Q: Which surface of the target does this nanobody cover? The target is ClpS, the adapter protein of the ATP-dependent Clp protease.

Target sequence: MATRIPKTPSTPPAQKPAGDDGDSVVLERRPQKTAPPQMYQVVMLNDDYTPMEFVIVVLQEYFNKDRETATQIMLKIHLDGRGVCGVYSRDLAATKVNQVMEAAHQAGHPLQCVSEPIA

Starting nanobody: EVQLVESGGGLVQPGGSLRLSCAASRFTFGIFFFYWVRQAPGKGLEWVSEIFTILDTTKYPDSVKGRFTISRDNAKNTLYLQMNSLRPEDTAVYYCAASNRFRSPRRRGIPFQYRGQGTLVTVSS

In silico complex, binder last:
């Protein structure tokens, strides 16, 4: 394994390959294959009770959107019933959902948020 | 907190025109639906116009479309309803109303959080 790994050695000096107990050459020339991680979109859903300004604030606070972009996402949620807030790895998307759901709960709003794999 | 006060009601002959005003106090810049709703004697509330402030879009039921126009003046924090070609069935107490909440496309009715005390419009010969 590479530096394990095939970091060919025009060697950065002092390279510390993780887990390369050897710089052994793998006879099979297949590149070490890492599938891209499954990415997830975090989606907010509209309802009849959540203040529209609260949604903008949440998008700014937890999704790092400027106000203009947050407003456009809020409008998409309002008009289409749902809007994408961002795209993340599985665990980070779940964290974002939990942050939104906790913020909504503490504010007394029924706002719902989910993560979905993207195709 | 939004507070709403209507004015401009009165007696008008059929075919006449009237402009209602709704002064909003404590109105802050924000995202609102504003409505005019009316209540004829012995009847429930009927929606007659809507404006969504951020898109500046308006909607009307068929009963008033083409005759009523909702508008606003942000500098004066005032909402208007221009009513033309008035009919006796337009006789009602008219309220302005507001909501800062989402509204799903399939919801029946128009929920609002704020409503004024109303202004009476009487259309009679």
């Amino acid at each position: 394994m590479a530096t394990r790994i095939p970091k060919t050695p025009s060697t950065p000096p002092a390279q510390k390959p993780a887990g390369d107990d050897g710089d052994s050459v793998v006879l099979e020339r297949r590149p070490q294959k890492t599938a891209p991680p499954q990415m997830y979109q975090v989606v907010m859903l509209n309802d009849d009770y959540t203040p529209m300004e609260f949604v903008i604030v949440v998008l700014q606070e937890y999704f790092n959107k400027d106000r203009e972009t947050a407003t456009q996402i809020m409008l998409k949620i309002h008009l289409d019933g749902r809007g994408v807030c961002g795209v993340y790895s599985r665990d980070l998307a779940a964290t974002k959902v939990n942050q939104v759901m906790e913020a909504a709960h503490q504010a007394g709003h029924p706002l719902q948020c989910v993560s979905e794999p993207i195709a | 907190e939004v507070q709403l006060v209507e004015s401009g009601g009165g007696l008008v002959q059929p075919g006449g025109s009237l402009r209602l005003s709704c002064a909003a106090s404590r109105f802050t810049f924000g995202i609102f639906f504003f409505y005019w709703v009316r209540q004829a004697p012995g009847k429930g509330l009927e929606w007659v116009s809507e404006i969504f402030t951020i898109l500046d879009t308006t909607k009307y039921p068929d009963s008033v479309k083409g005759r009523f126009t909702i508008s606003r003046d942000n500098a004066k924090n005032t909402l208007y309803l221009q009513m033309n070609s008035l009919r006796p069935e337009d006789t009602a107490v008219y309220y302005c109303a507001a909501s800062n909440r989402f509204r799903s496309p399939r919801r029946r009715g128009i929920p609002f959080q704020y409503r004024g005390q109303g202004t009476l419009v009487t259309v009679s010969s």

A: It covers the target's loop from Asn46 to Thr50 and a helical surface including Met52, Val55, Met74, Leu75, Ile77 and His78. All structures and outcomes here are computed predictions about the interface, not measurements. Numbering is sequential along each chain.

Q: Call the best design so far the template. Would asparagine 100 to alanine be expected to raise or lower its binding?

A: Neither; binding is predicted to stay about the same, so the template stands. This CDR3 residue hydrogen-bonds to target Met52 backbone to backbone, which alanine also does.

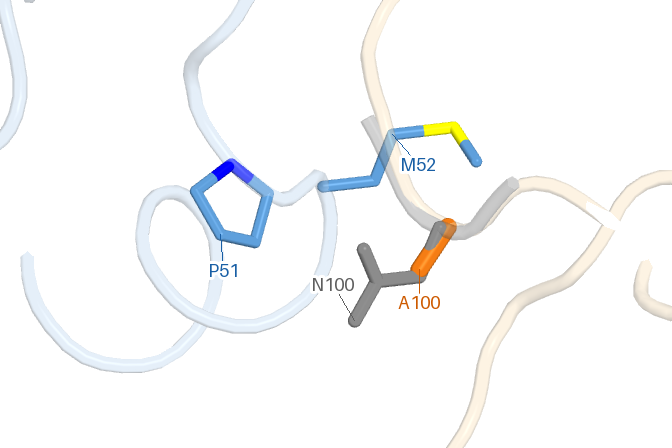
Asparagine 100 to alanine beside target Pro51 and Met52, with the old side chain gray, the new one orange and target residues blue. The close-ups each come from a single predicted structure, whose polar contacts are dashed; the text follows the consensus of the predictions, so the two can differ.

Q: Is phenylalanine 52 to tryptophan, with leucine 55 to valine, likely to make the binder stickier?

A: No, it is predicted to be far less sticky. In the template's CDR2, Phe52 rests against target Met52, Leu75 and His78, and Leu55 against target Leu75. The variant cannot be placed reliably. A larger ring may crowd this patch, or valine may fall short of it.

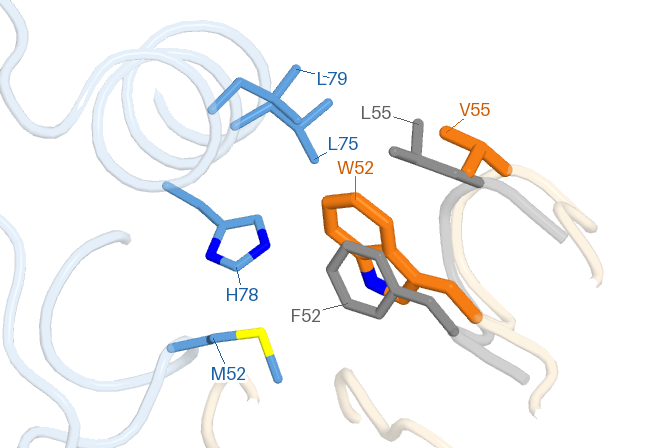
Phenylalanine 52 to tryptophan and leucine 55 to valine, with target Met52, Leu75, His78 and Leu79.

Q: Better, worse or tie: phenylalanine 52 to tyrosine plus asparagine 100 to leucine?

A: Worse, by a wide predicted margin, with no dependable binding arrangement. Tyrosine brings a hydroxyl to a largely greasy contact, and leucine adds bulk near target Met52; either could be responsible.

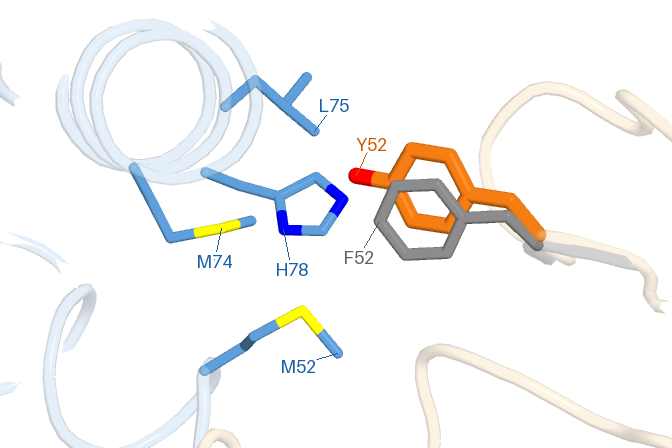
Phenylalanine 52 to tyrosine, overlaid on the template's pose, with target Met52, Met74, Leu75 and His78.

Q: Is the variant with phenylalanine 52 to serine and arginine 107 to glutamate predicted to bind more strongly?

A: No, it is predicted to bind far more weakly, and its placement is uncertain. Serine gives up the aromatic ring. Binder Arg107 forms a salt bridge with target Asp48, so glutamate plausibly turns attraction into repulsion.

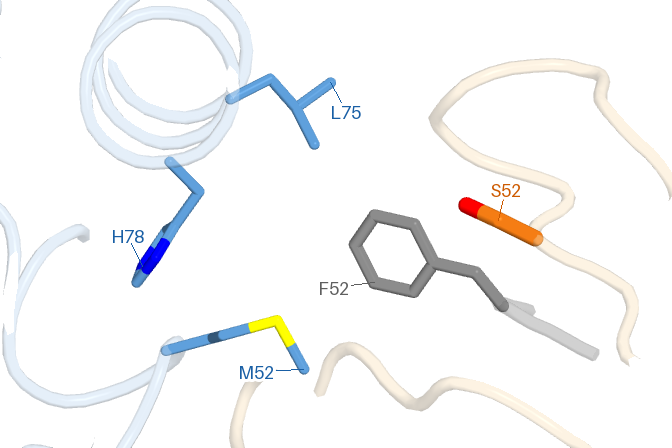
Phenylalanine 52 to serine, with target Met52, Leu75 and His78.

Q: Would arginine 101 to tyrosine with arginine 103 to phenylalanine raise or lower binding?

A: Lower it sharply, the predictions suggest. Binder Arg101 lies against target Tyr49 and Thr50 and hydrogen-bonds to the Tyr49 backbone, while binder Arg103 only grazes the target. Stiff rings may suit this polar loop poorly, but no trustworthy complex emerges to confirm that.

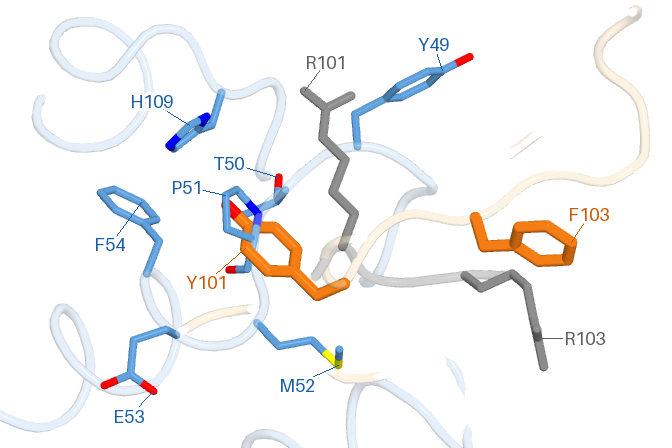
Arginine 101 to tyrosine and arginine 103 to phenylalanine, overlaid on the template's pose, with target Tyr49 through Phe54.

Q: Is threonine 53 to valine, with asparagine 100 to glycine, likely to make it stickier?

A: Yes, it is predicted to be stickier, and both substitutions enter the template. Binder position 53 makes no lasting target contact before or after, and Gly100 keeps the backbone bond to target Met52. In CDR1, Ile31 gains contact with target Ile56. The loops may settle differently, but neither substitution can be credited alone.

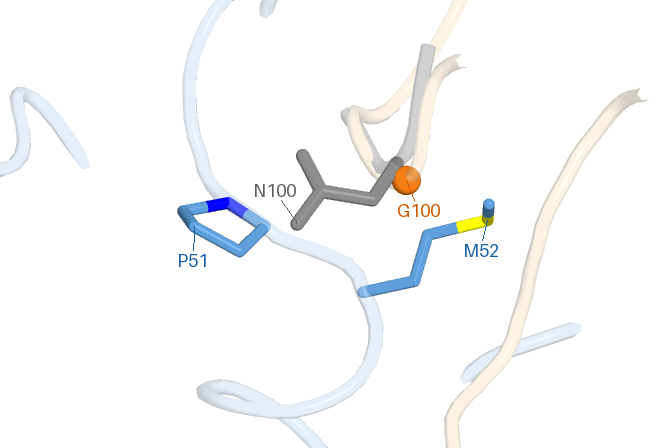
Asparagine 100 to glycine, with target Pro51 and Met52.

Q: How would you tag glycine 100 to aspartate plus proline 111 to glycine: better, worse or tie?

A: Worse, as modelled. The backbone bond to target Met52 survives and binder position 111 still has no stable contact, but the nanobody shifts. Its Phe29 meets target Glu53, and its Phe32 replaces its Ile31 against target Met52 and Ile56, while its Phe33 leaves target His78. Altered CDR3 flexibility may lie behind the shift.

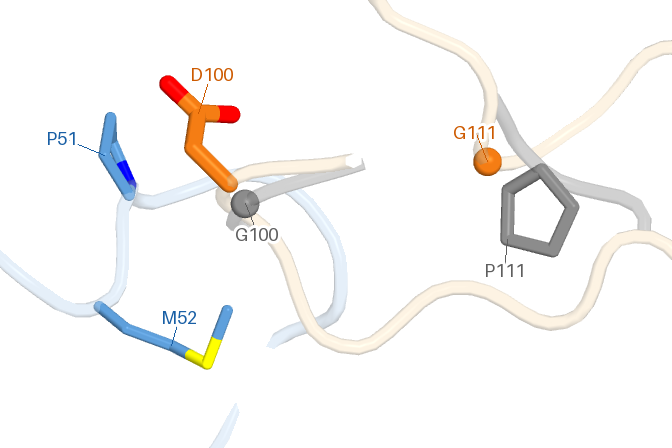
Glycine 100 to aspartate and proline 111 to glycine, with target Pro51 and Met52.

Q: Is stronger binding predicted for phenylalanine 52 to isoleucine with phenylalanine 102 to alanine?

A: No, far weaker binding is predicted, with no reliable placement. Binder Phe102 nestles among target Asn46, Asp47, Thr50, Met52, Val55, Met74, Ile77 and His78. Alanine would presumably leave that pocket mostly empty, though losing the CDR2 ring may also matter.

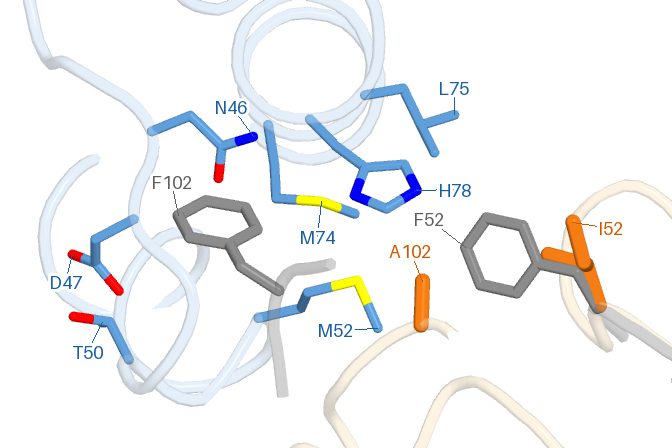
Phenylalanine 102 to alanine and phenylalanine 52 to isoleucine, overlaid on the template's pose, with target residues including Met52, Met74 and His78.

Q: Should we expect isoleucine 31 to alanine with phenylalanine 102 to proline to raise or lower binding?

A: A steep drop is expected, and the complex is too uncertain to read. Alanine shortens a side chain that touches target Met52, Ile56 and Met74. Proline lacks phenylalanine's reach and its backbone NH, which could disrupt both the pocket contacts and the pairing with target Thr50.

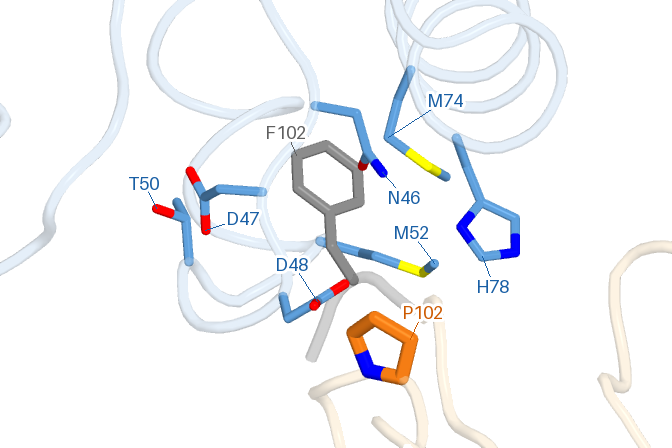
Phenylalanine 102 to proline, with target residues including Thr50, Met52, Met74 and His78.

Q: Is phenylalanine 102 to methionine likely to make the binder stickier?

A: Yes, stickier by prediction, and Met102 joins the template. It keeps the backbone bond to target Thr50 and the packing against target Met52, Val55, Met74, Ile77 and His78, but no longer presses on target Asn46 and Asp47. The backbone of binder Arg103 gains a hydrogen bond to target His78. A flexible hydrophobic chain may fill the pocket without crowding its polar edge.

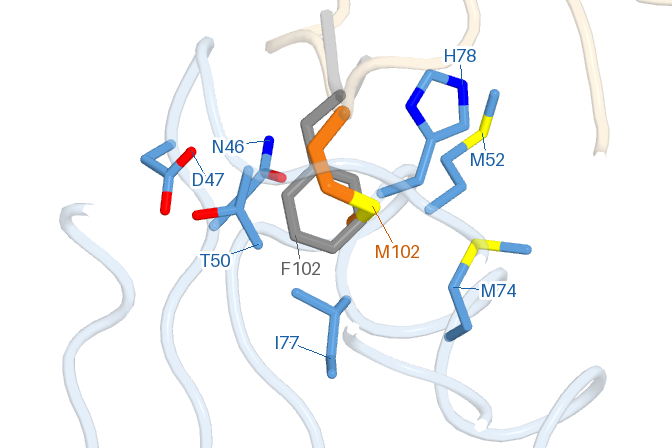
Phenylalanine 102 to methionine, with target residues including Asn46, Asp47, Met74 and His78.

Q: Is arginine 101 to lysine plus arginine 103 to threonine better, worse or a tie?

A: Far worse in the prediction. Lysine still leans on target Tyr49. At binder position 103, backbone bonds to target Asn46 and His78 give way to a threonine bond to the target's Asp48 backbone. Binder Phe52 also loses target His78, while binder Met102 gains target Asn46. A looser hold on that histidine may contribute.

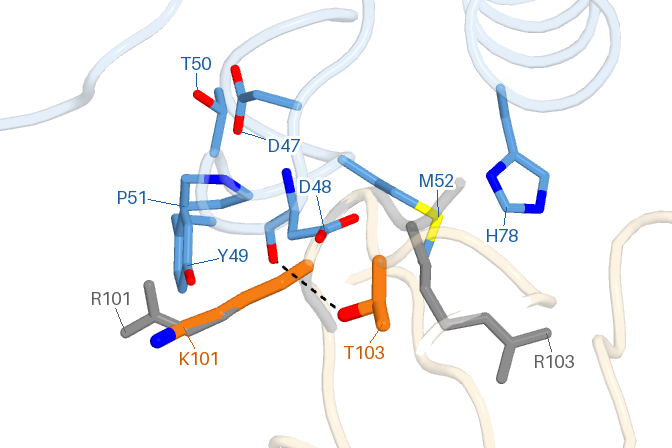
Arginine 101 to lysine and arginine 103 to threonine, with target Asp47 through Met52 and His78.

Q: Is the glycine 30 to alanine variant predicted to bind more strongly?

A: Yes, its computed binding is stronger, and it becomes the template. Binder Gly30 only brushes target Glu53, and alanine makes no persistent contact. Binder Ile31 trades target Met52 for Glu53. Alanine might steady CDR1, but the contacts do not clearly explain the gain.

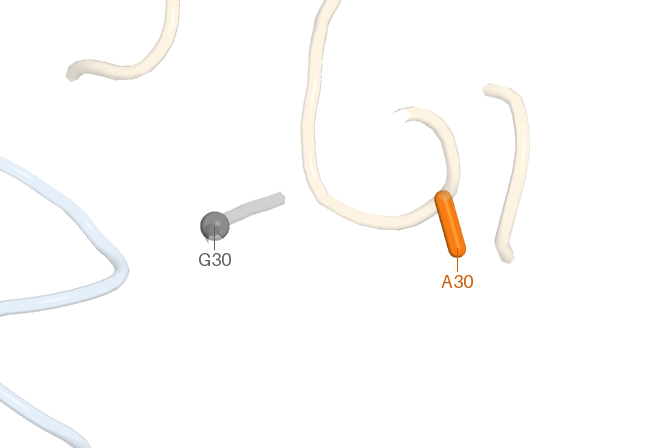
Glycine 30 to alanine, with the previous binder overlaid on the new pose and no target residue near enough to draw.

Q: Would glycine 100 to lysine with serine 104 to valine be expected to raise or lower binding?

A: Lower it greatly, by prediction, leaving no credible docking. These binder positions bond through their backbones to target Met52 and Asp48, respectively. Bulkier side chains might prevent that close approach.

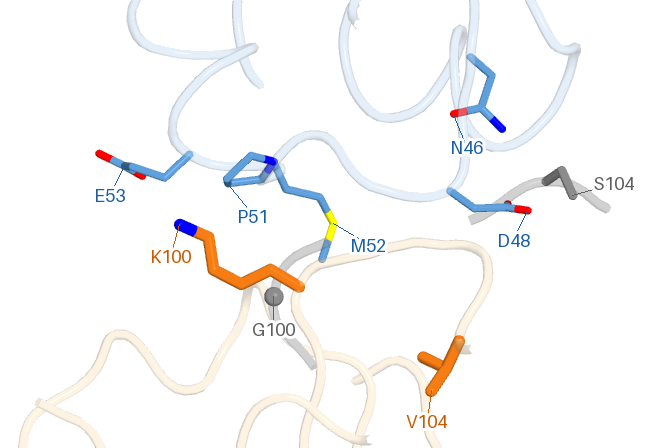
Glycine 100 to lysine and serine 104 to valine, overlaid on the template's pose, with target residues including Asp48, Met52 and Glu53.

Q: Is methionine 102 to serine likely to make it stickier?

A: No, it is modelled as much less sticky. Serine keeps the backbone bond to target Thr50 and adds a hydrogen bond to target Asn46, but the pocket packing disappears. Binder Ile31 moves back from target Glu53 to Met52. The new polar bond apparently cannot repay the lost hydrophobic burial.

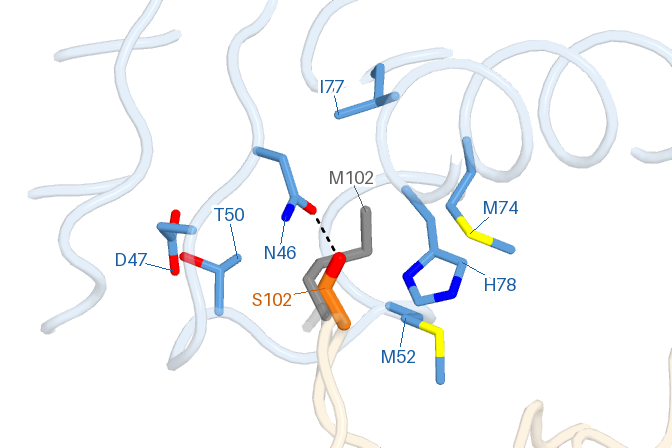
Methionine 102 to serine, with target residues including Asn46, Thr50, Met74 and Ile77.

Q: Which tag fits phenylalanine 33 to arginine: better, worse or tie?

A: Worse, as computed. The CDR1 ring touches target Met52 and His78; arginine keeps the histidine contact and hydrogen-bonds to it, but loses the methionine. Binder Leu55 also leaves target Leu75. The backbone bond to target His78 passes from binder Arg103 to Met102, and Arg103 meets target Asp48. Lost nonpolar contact probably outweighs these additions.

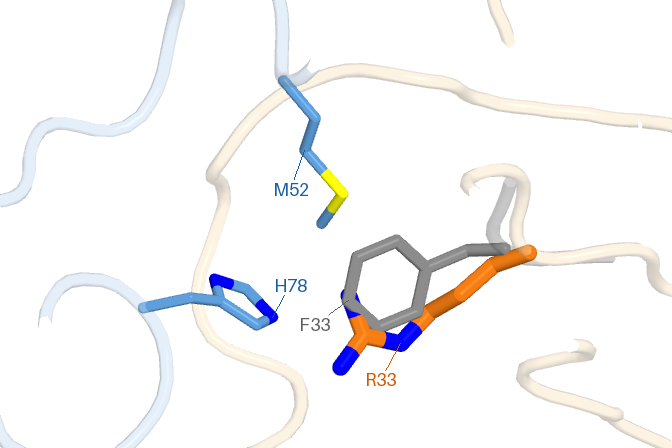
Phenylalanine 33 to arginine, with target Met52 and His78.

Q: Is the methionine 102 to arginine variant predicted to bind more strongly?

A: No, far weaker binding is expected. Arginine abandons the pocket and target Thr50, lying against target Asp48 and pairing with its backbone. Binder Arg103 also switches from target His78 to Asp48, binder Ser104 loses its bond there, and binder Arg101 meets target Pro51. A charge is probably too costly to bury in this pocket.

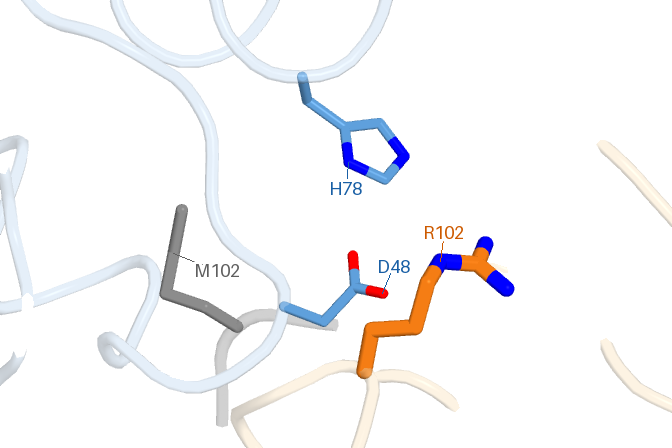
Methionine 102 to arginine, with the previous binder overlaid on the new pose beside target Asp48 and His78.

Q: Which design comes out best overall?

A: The one combining glycine 30 to alanine, threonine 53 to valine, asparagine 100 to glycine and phenylalanine 102 to methionine. It is predicted to bind far better than the start, with moderate confidence in its interface.

Final nanobody: EVQLVESGGGLVQPGGSLRLSCAASRFTFAIFFFYWVRQAPGKGLEWVSEIFVILDTTKYPDSVKGRFTISRDNAKNTLYLQMNSLRPEDTAVYYCAASGRMRSPRRRGIPFQYRGQGTLVTVSS

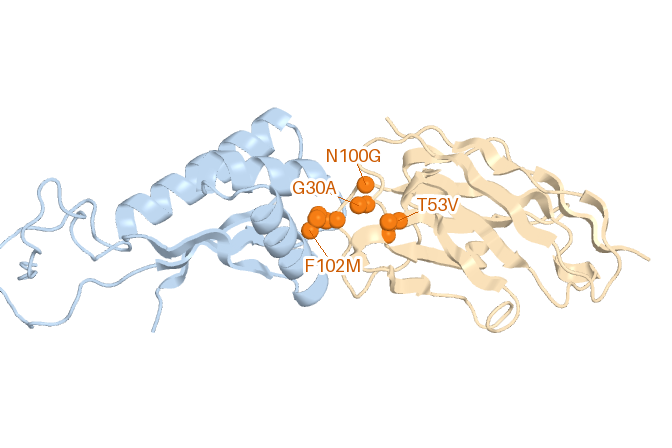
The whole final complex, with the target pale blue, the binder pale orange and side chains that differ from the start as orange spheres.

Q: What does this target want from a binder?

A: The predictions favor a hydrophobic anchor at binder position 102, with methionine ahead of phenylalanine, and serine or arginine far behind. Around it, they favor a CDR3 that hydrogen-bonds largely through its backbone to the target's Asn46 to Met52 stretch and His78, with Gly100, Arg101, Arg103 and Ser104 in place.

They also favor nonpolar cover beside the pocket: binder Phe33 and Phe52 on target Met52 and His78, binder Ile54 and Leu55 on target Leu75, and binder Ile31 on target Ile56. Alanine is preferred to glycine at binder position 30, despite making no lasting contact.

They argue against a small polar or charged anchor, and against arginine at binder position 33. Replacing binder Phe52, Arg101 or Arg103, or putting leucine, aspartate or lysine at 100, also looks risky, though those substitutions appear only alongside others.